# Substitutions in a minibinder against a Chitinophaga thioredoxin

The target is a thiol-disulfide isomerase or thioredoxin from Chitinophaga.

Target sequence: MFMRLSQLLLATGLLFSTVSFAQSQGSFTESRTADGVKVLKGKVPLQTLMNDSAFRWFYTGVNKYQPGSSAAVDFIKSKRTKFNVVAIGGTWDPASQDALPKLVKILILASYSTETIDIYGVDQKNDAGVNVPFKFKRIPTFIITREGKEVGRINGNPEGSNIETELSQILLKATKNDKPDPAPEQ

Starting binder sequence: QKEEDETERLYRQAKEILKAAAKGDKEEQAKILEKLKKKLDEMEKGNNPLAFIIEYAYEKLYRKYEEEQ

Structure prediction before any mutation:
Amino acid sequence: MFMRLSQLLLATGLLFSTVSFAQSQGSFTESRTADGVKVLKGKVPLQTLMNDSAFRWFYTGVNKYQPGSSAAVDFIKSKRTKFNVVAIGGTWDPASQDALPKLVKILILASYSTETIDIYGVDQKNDAGVNVPFKFKRIPTFIITREGKEVGRINGNPEGSNIETELSQILLKATKNDKPDPAPEQ
Amino acid sequence: QKEEDETERLYRQAKEILKAAAKGDKEEQAKILEKLKKKLDEMEKGNNPLAFIIEYAYEKLYRKYEEEQ
């Protein structure tokens, strides 16, 4: 009785401190490259990329990108509830730093629910340190899924195309046999 | 993007078709849907990367066609 409140606060405090600290860092771990670039390894919340000044390239890239095709963005918007995205990349990797902000900008403009994007960060050995539900050979890789199954993927290597057009082509093929949705106010 | 002018040109044409179809009756809309479907099929057989534009137009008109009072 005497220390019940103190014992409860201590046990609750330890649980909150341990759980909060582990949960805030338990999805991913942090390290740095030899050049001092911050590396996130594991499952990375989009908010982490938005809110950490070490990832200014992300916010700047989202603001700068202007998709080359309004048609592609409009088509993606018409499909915005029909797919999910798994993005695999490295916060230290220049190709990932170029492509991930573009992907997110496209999805914002398409009114996609960006909180549903699954982002996996890898270290310089391309190891995420957690289970990534899809195999990949290089980074960045954006995997498009429907009902948990891969329907296509985008390598963020710029080879004469852009992400919004490649995503539109994947969605066209993946939804070919869907009936068009009824009125949008559902 | 190397095909941007072609992409925007096709998208404008698609929007013009939709605008014209919106003024048509249901029979006229059905004919346009059939034409869009044939065009989409031709583009897909040719591996045209812009086929999603015609699919977009088809789906927009199909929704209006199904929404009639």
């Amino acid at each position: 009785m005497f220390m019940r409140l103190s014992q409860l606060l201590l046990a609750t405090g330890l649980l909150f401190s341990t759980v909060s600290f582990a949960q805030s860092q338990g999805s991913f771990t942090e390290s740095r490259t030899a050049d001092g670039v911050k590396v996130l390894k594991g499952k990375v919340p989009l908010q982490t990329l938005m809110n950490d000044s070490a990832f200014r390239w992300f916010y700047t890239g989202v603001n700068k990108y202007q998709p080359g095709s309004s048609a592609a963005v409009d088509f993606i918007k018409s499909k915005r509830t029909k797919f999910n995205v798994v993005a695999i990349g490295g916060t230290w990797d220049p190709a990932s730093q170029d492509a991930l902000p573009k992907l997110v900008k496209i999805l914002i403009l398409a009114s996609y629910s960006t909180e549903t994007i699954d982002i996996y960060g890898v270290d310089q050995k391309n190891d995420a340190g957690v289970n990534v539900p899809f195999k990949f050979k290089r980074i960045p890789t954006f995997i498009i899924t429907r009902e948990g199954k891969e329907v296509g993927r985008i390598n963020g290597n710029p080879e004469g195309s852009n992400i919004e057009t490649e995503l539109s082509q994947i969605l066209l093929k993946a939804t070919k046999n869907d009936k068009p949705d009824p009125a949008p106010e559902q | 993007q190397k095909e941007e002018d072609e992409t925007e040109r096709l998208y404008r044409q698609a929007k013009e078709i939709l605008k014209a179809a919106a003024k048509g009756d249901k029979e006229e809309q059905a004919k346009i849907l059939e034409k869009l479907k044939k065009k989409l099929d031709e583009m897909e057989k040719g591996n045209n990367p812009l086929a999603f534009i015609i699919e977009y137009a088809y789906e927009k008109l199909y929704r209006k066609y199904e929404e009639e009072q």

All structures here are computer models, and every effect on binding is predicted from them rather than measured.

## Glu59Asp

With Glu59Asp, predicted affinity falls sharply. Glu59, in the binder's third helix, forms a salt bridge with target Lys79. Aspartate keeps that bridge and also pairs with and rests against target Lys179, so the contacts do not explain the loss. The starting design remains the template, the best design so far, on which the next mutant is built.

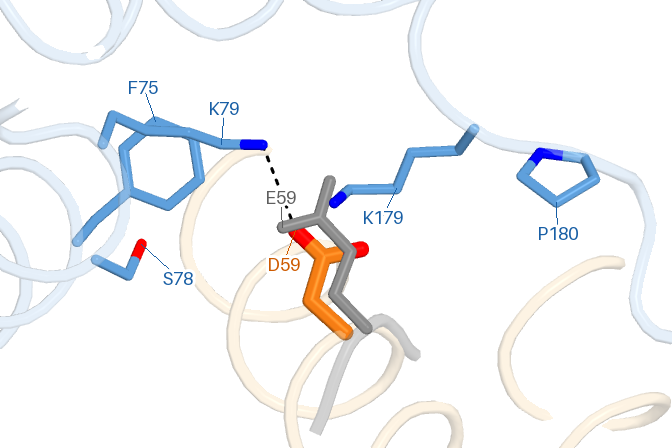
Glu59Asp near target Lys79 and Lys179, with the old side chain in gray, the new one in orange and target residues in blue. The close-ups each come from a single predicted structure, whose polar contacts are dashed; the discussion ignores those that don't recur across predictions.

## Glu4Leu and Glu8Asp

Together, Glu4Leu and Glu8Asp leave predicted affinity about the same. Both lie in the binder's first helix. Leu4 rests against target Gly68, as the glutamate does. Glu8 hydrogen-bonds to target Ser70, including its backbone, whereas the shorter Asp8 finds no lasting partner. Those bonds may matter little in this template, or the two effects may cancel. Neither substitution is kept.

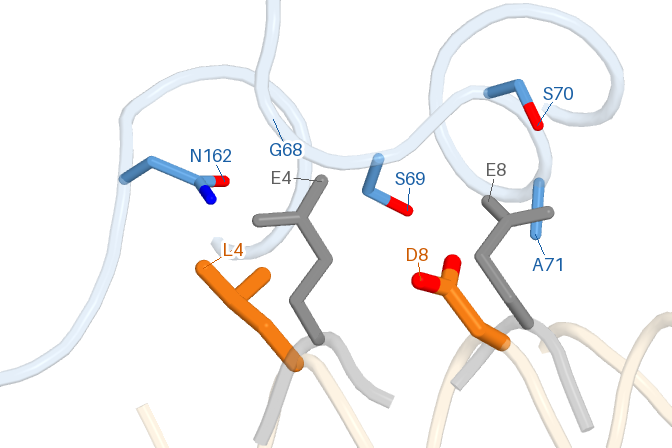
Glu4Leu and Glu8Asp beside target Gly68, Ser70 and Asn162.

## Phe52Tyr and Glu67Ser

Combining Phe52Tyr with Glu67Ser makes no real difference to predicted affinity. In the third helix, Tyr52 covers the same largely nonpolar target patch as phenylalanine: Ala71, Ala72, Phe75, Ser168 and Leu172. The site appears to accommodate the extra hydroxyl. Near the binder's end, Ser67 gives up the glutamate's contact with target Ala183, while binder Glu4 and Glu8 also lose their contacts. The template is unchanged.

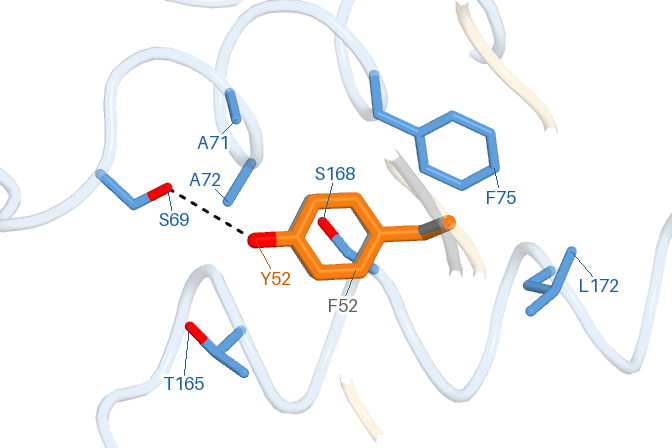
Phe52Tyr among target Ala71, Ala72, Phe75, Ser168 and Leu172.

## Tyr56Ile

Predicted affinity falls with Tyr56Ile. One turn beyond binder Phe52, Tyr56 lies across target Asp74, Phe75 and Ser78. Isoleucine retains Phe75 and touches Ala71, but no longer reaches Asp74 or Ser78. A broad ring probably covers this stretch of target helix better than a compact, branched side chain. Tyrosine stays.

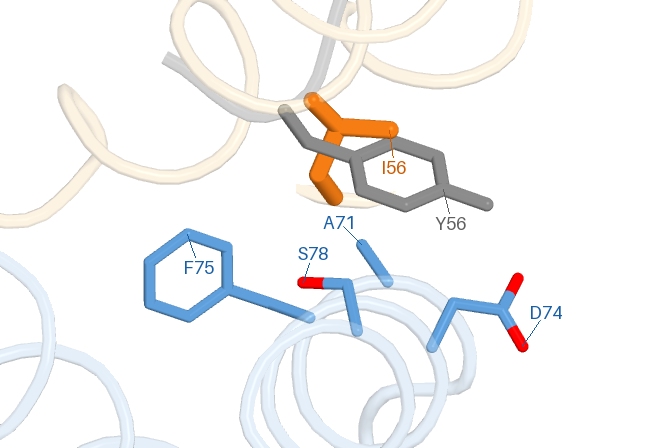
Tyr56Ile against target Ala71, Asp74, Phe75 and Ser78.

## Tyr11Trp

Tyr11Trp brings a steep fall in predicted affinity. From the binder's first helix, Tyr11 presses against target Ala71 and Asp74 and hydrogen-bonds to the latter. The mutant cannot be placed reliably on the target, so its contacts are unknown. Tryptophan is bulkier and carries its hydrogen-bond donor in a different place, which may prevent it from reproducing tyrosine's fit. It is discarded.

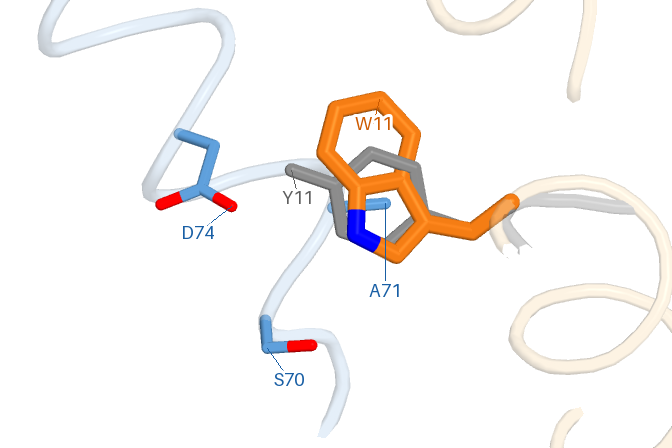
Tyr11Trp near target Ser70, Ala71 and Asp74.

## Tyr11Phe

For Tyr11Phe, predicted affinity falls far below the template's. Here too the modelled binding arrangement is too uncertain to interpret. Phenylalanine differs from tyrosine only in lacking the hydroxyl, which suggests that the hydrogen bond to target Asp74 matters and that an aromatic ring alone is insufficient. The template keeps Tyr11.

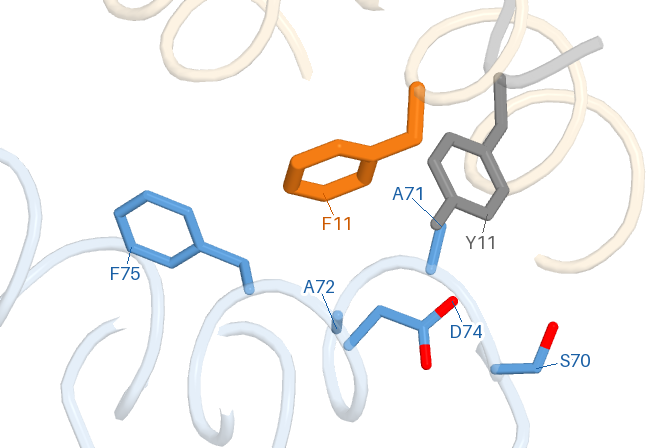
Tyr11Phe near target Ala71, Asp74 and Phe75.

## Ile53Leu

Ile53Leu makes predicted affinity fall heavily. Ile53, in the binder's third helix, sits against target Ala71, while the leucine mutant has no dependable modelled position on the target. The two residues are equal in size, but leucine branches farther from the backbone. Its forked tip may crowd this spot or disturb the binder's own packing. The substitution is dropped.

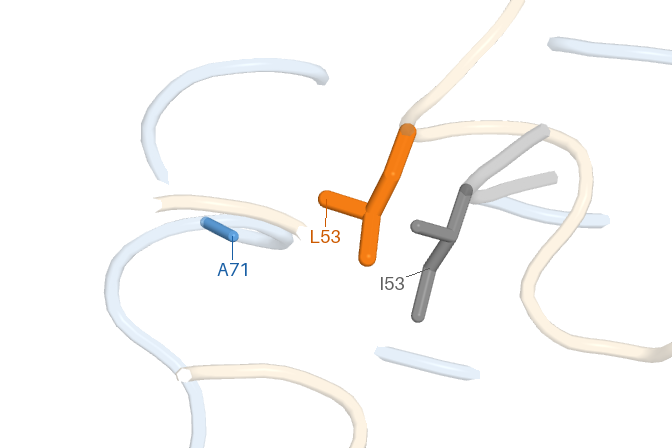
Ile53Leu next to target Ala71.

## Ile53Val

Predicted affinity rises with Ile53Val. Valine keeps isoleucine's branching near the backbone but is one carbon smaller, and it only grazes target Ala71. Meanwhile, binder Glu8 gains a hydrogen bond to target Ser69. A plausible reading is that less bulk at position 53 lets the first helix settle more favorably against the target. This mutant becomes the template.

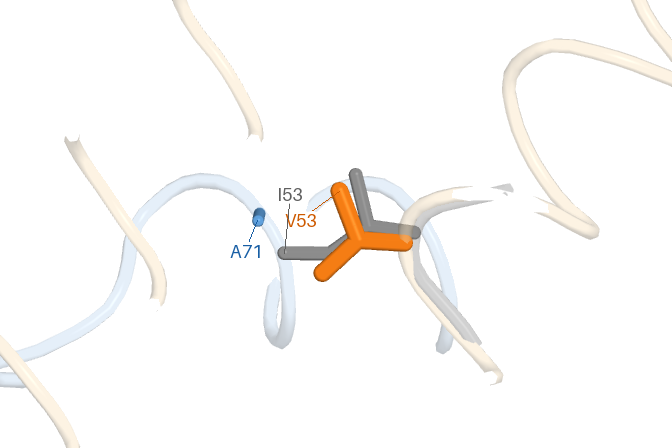
Ile53Val next to target Ala71.

## Glu8Lys and Glu44Gln

When Glu8Lys is paired with Glu44Gln, predicted affinity falls sharply. In the current template, Glu8 nestles against target Ser69 and Ser70, hydrogen-bonding to both and to the backbone of Ser70 and Ala71. Lysine cannot accept such bonds and merely brushes target Gly68.

In the binder's second helix, neutral Gln44 loses the glutamate's salt bridge with target Lys176 and only skims Leu172. Binder Tyr11 also separates from target Ser70, and binder Phe52 from target Leu172. Either substitution could be responsible, and neither is kept.

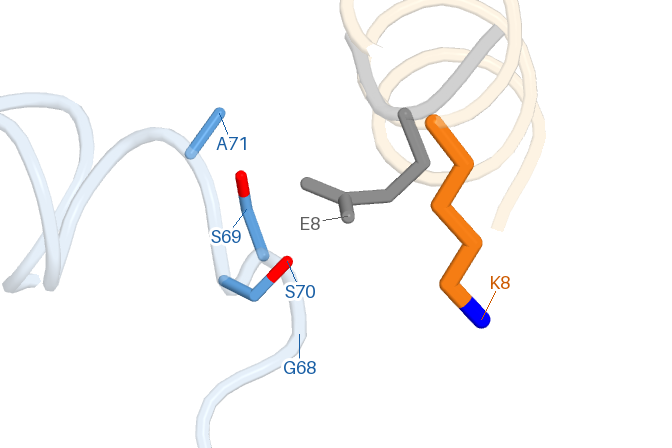
Glu8Lys beside target Gly68, Ser69, Ser70 and Ala71.

## Glu8Gln

Glu8Gln causes predicted affinity to fall. Glutamine has the reach of glutamate and still hydrogen-bonds to target Ser70 and its backbone, but the bonds to Ser69 and the Ala71 backbone disappear. A charged carboxylate, with both oxygens able to accept hydrogen bonds, probably suits these clustered donors better than a neutral amide. Glu8 stays in the template.

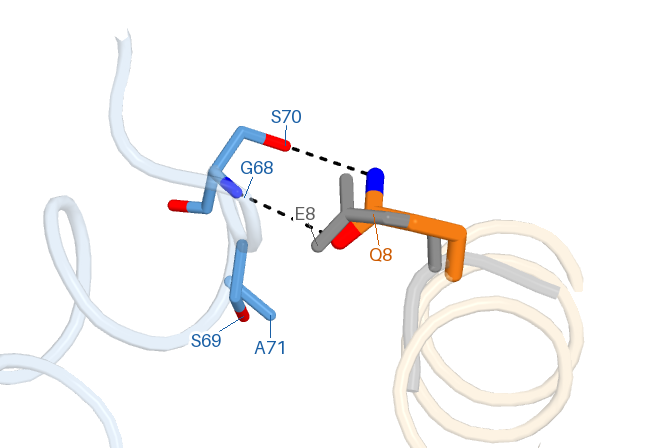
Glu8Gln beside target Ser69, Ser70 and Ala71.

## Glu4Asp

With Glu4Asp, predicted affinity rises. In this template, binder Glu4 touches target Gly68 and hydrogen-bonds to Asn162, but also lies close to the negatively charged target Glu164. The shorter aspartate preserves both useful contacts without that close approach, so relief of repulsion is a likely explanation. The earlier Leu4 also removes the charge, but it cannot make the side-chain hydrogen bond and was not tested alone. Asp4 joins Val53 in the template.

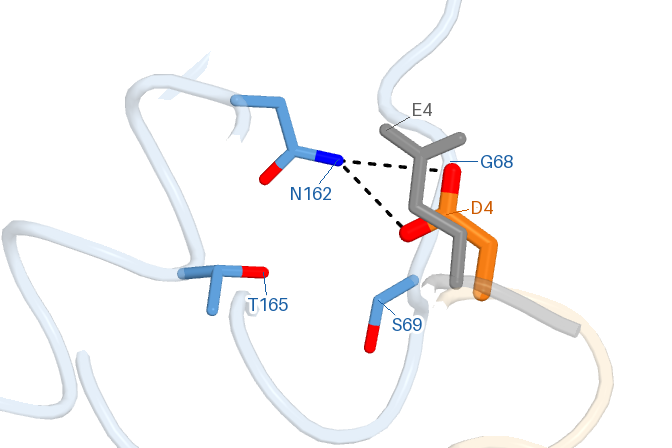
Glu4Asp near target Gly68, Ser69 and Asn162.

## Lys60His and Arg63Glu

The pair Lys60His and Arg63Glu gives a fall in predicted affinity. Both sit late in the third helix, near the target's C-terminal tail. Lys60 has no stable target partner, and histidine makes only a glancing contact with Gln186. Arg63 lies against target Pro182 and Ala183, whereas Glu63 meets Asp181, Pro182 and Pro184. Placing an acid beside Asp181 may be unfavorable, though the two effects cannot be separated. The template is retained.

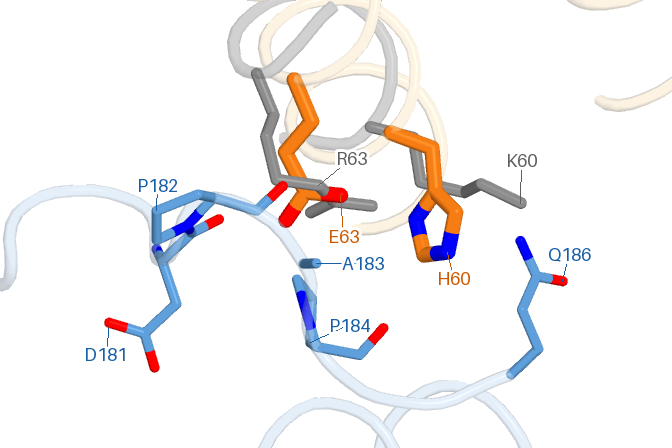
Lys60His and Arg63Glu along target Asp181, Pro182, Ala183, Pro184 and Gln186.

## Val53Ile

Predicted affinity falls steeply with Val53Ile. Restoring isoleucine gives fuller contact with target Ala71, and binder Tyr62 picks up target Asp181. However, binder Glu8 loses its hydrogen bond to target Ser69 and its snug fit against Ser69 and Ser70. This mirrors Ile53Val and supports the idea that bulk here hinders the seating of the first helix. Valine stays.

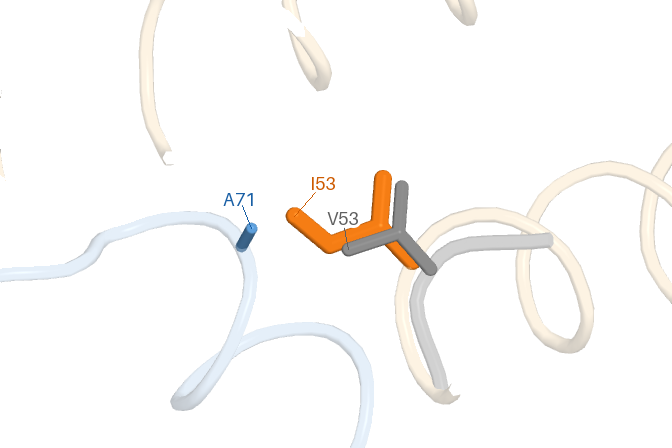
Val53Ile next to target Ala71.

## Arg63Asn

After Arg63Asn, predicted affinity is essentially unchanged. The shorter, neutral asparagine gives up arginine's contacts with target Pro182 and Ala183 and forms no persistent ones of its own. Neither those contacts nor the positive charge therefore seems to contribute much. The template keeps Arg63.

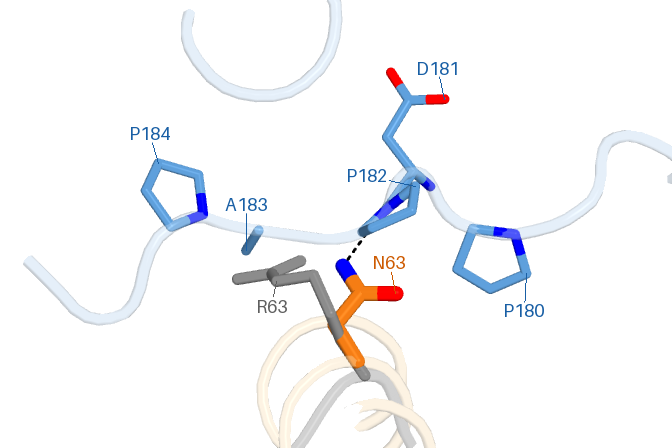
Arg63Asn near target Asp181, Pro182 and Ala183.

## Glu8Pro

Glu8Pro produces a large fall in predicted affinity. Proline retains none of the glutamate's interactions with target Ser69, Ser70 and Ala71. The losses spread along the binder's first helix: Asp4 leaves target Gly68 and Asn162, and Tyr11 leaves target Ser70. Proline lacks the backbone NH used in helical hydrogen bonding, so it may distort the helix as well as remove the carboxylate. It is not adopted.

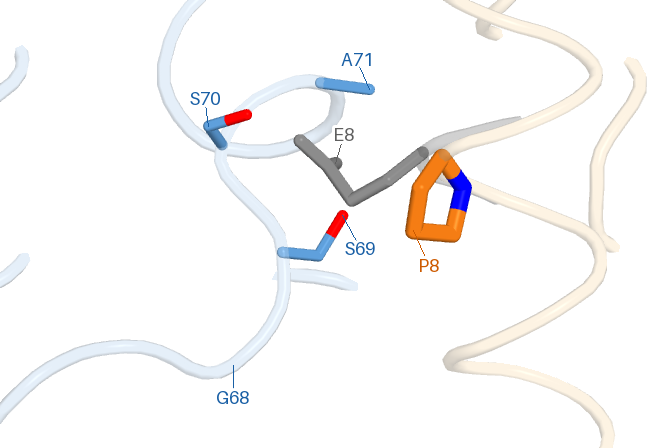
Glu8Pro beside target Ser69, Ser70 and Ala71.

## Pro49Lys and Arg63Val

Made together, Pro49Lys and Arg63Val bring a rise in predicted affinity. In the loop before the binder's third helix, Pro49 hydrogen-bonds through its backbone to target Gln169, while Lys49 leans against that residue instead. At position 63, arginine's contacts with target Pro182 and Ala183 give way to valine's with Pro180 and Pro182. A small hydrophobic side chain may suit those proline rings, and lysine may relax the loop, but neither substitution is tested alone. Both enter the template.

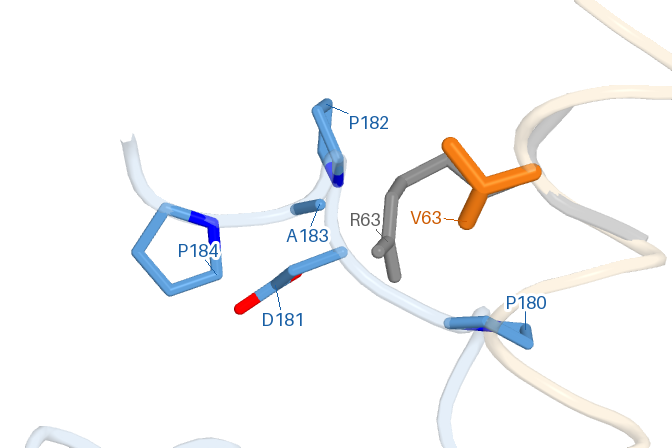
Arg63Val near target Pro180, Pro182 and Ala183.

## Tyr11Phe

In this template, Tyr11Phe makes predicted affinity fall sharply. Phenylalanine still lies against target Ala71 and Asp74, but loses tyrosine's hydrogen bond to Asp74 and its contact with Ser70. A backbone hydrogen bond from binder Lys49 to target Gln169 appears but does not compensate. Seeing this result in two templates strengthens the case that the hydroxyl is important. Tyr11 stays.

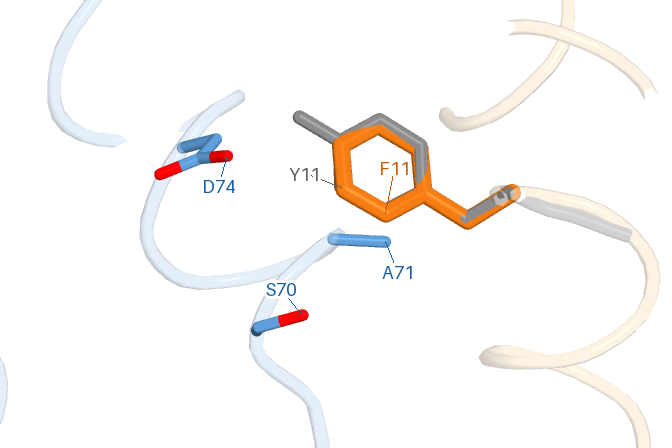
Tyr11Phe against target Ser70, Ala71 and Asp74.

## The final design and what the target favors

The best design carries Glu4Asp, Pro49Lys, Ile53Val and Arg63Val. Its predicted affinity is far above that of the starting design, and its interface is modelled with confidence.

Final binder sequence: QKEDDETERLYRQAKEILKAAAKGDKEEQAKILEKLKKKLDEMEKGNNKLAFVIEYAYEKLYVKYEEEQ

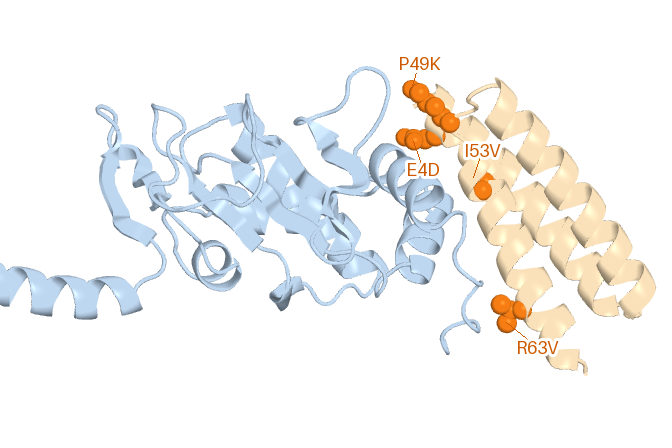
The whole final complex, with the target in pale blue, the binder in pale orange and the side chains that differ from the start as orange spheres.

On the binder's first helix, the predictions favor precisely placed polar groups. Tyr11 offers its hydroxyl to target Asp74, and Glu8 reaches the donors of target Ser69, Ser70 and Ala71, a fit that seems to matter most once Val53 is present. The short Asp4 bonds to target Asn162 while staying clear of Glu164.

On the third helix, they favor aromatic rings at binder positions 52 and 56, flanking target Phe75, with either phenylalanine or tyrosine apparently acceptable at 52. Position 53, facing target Ala71, does best with the small valine. At the edges, binder Glu59 pairs with target Lys79 and binder Glu44 with target Lys176, although the latter's contribution is not isolated. Binder Lys49 and Val63 are favored as a pair, resting on target Gln169 and the tail prolines, respectively.

The predictions argue against phenylalanine or tryptophan at binder position 11, glutamine or proline at 8, leucine or isoleucine at 53, isoleucine at 56 and aspartate at 59. Lysine at 8 and glutamate at 63 also look risky, though each is seen only alongside another substitution.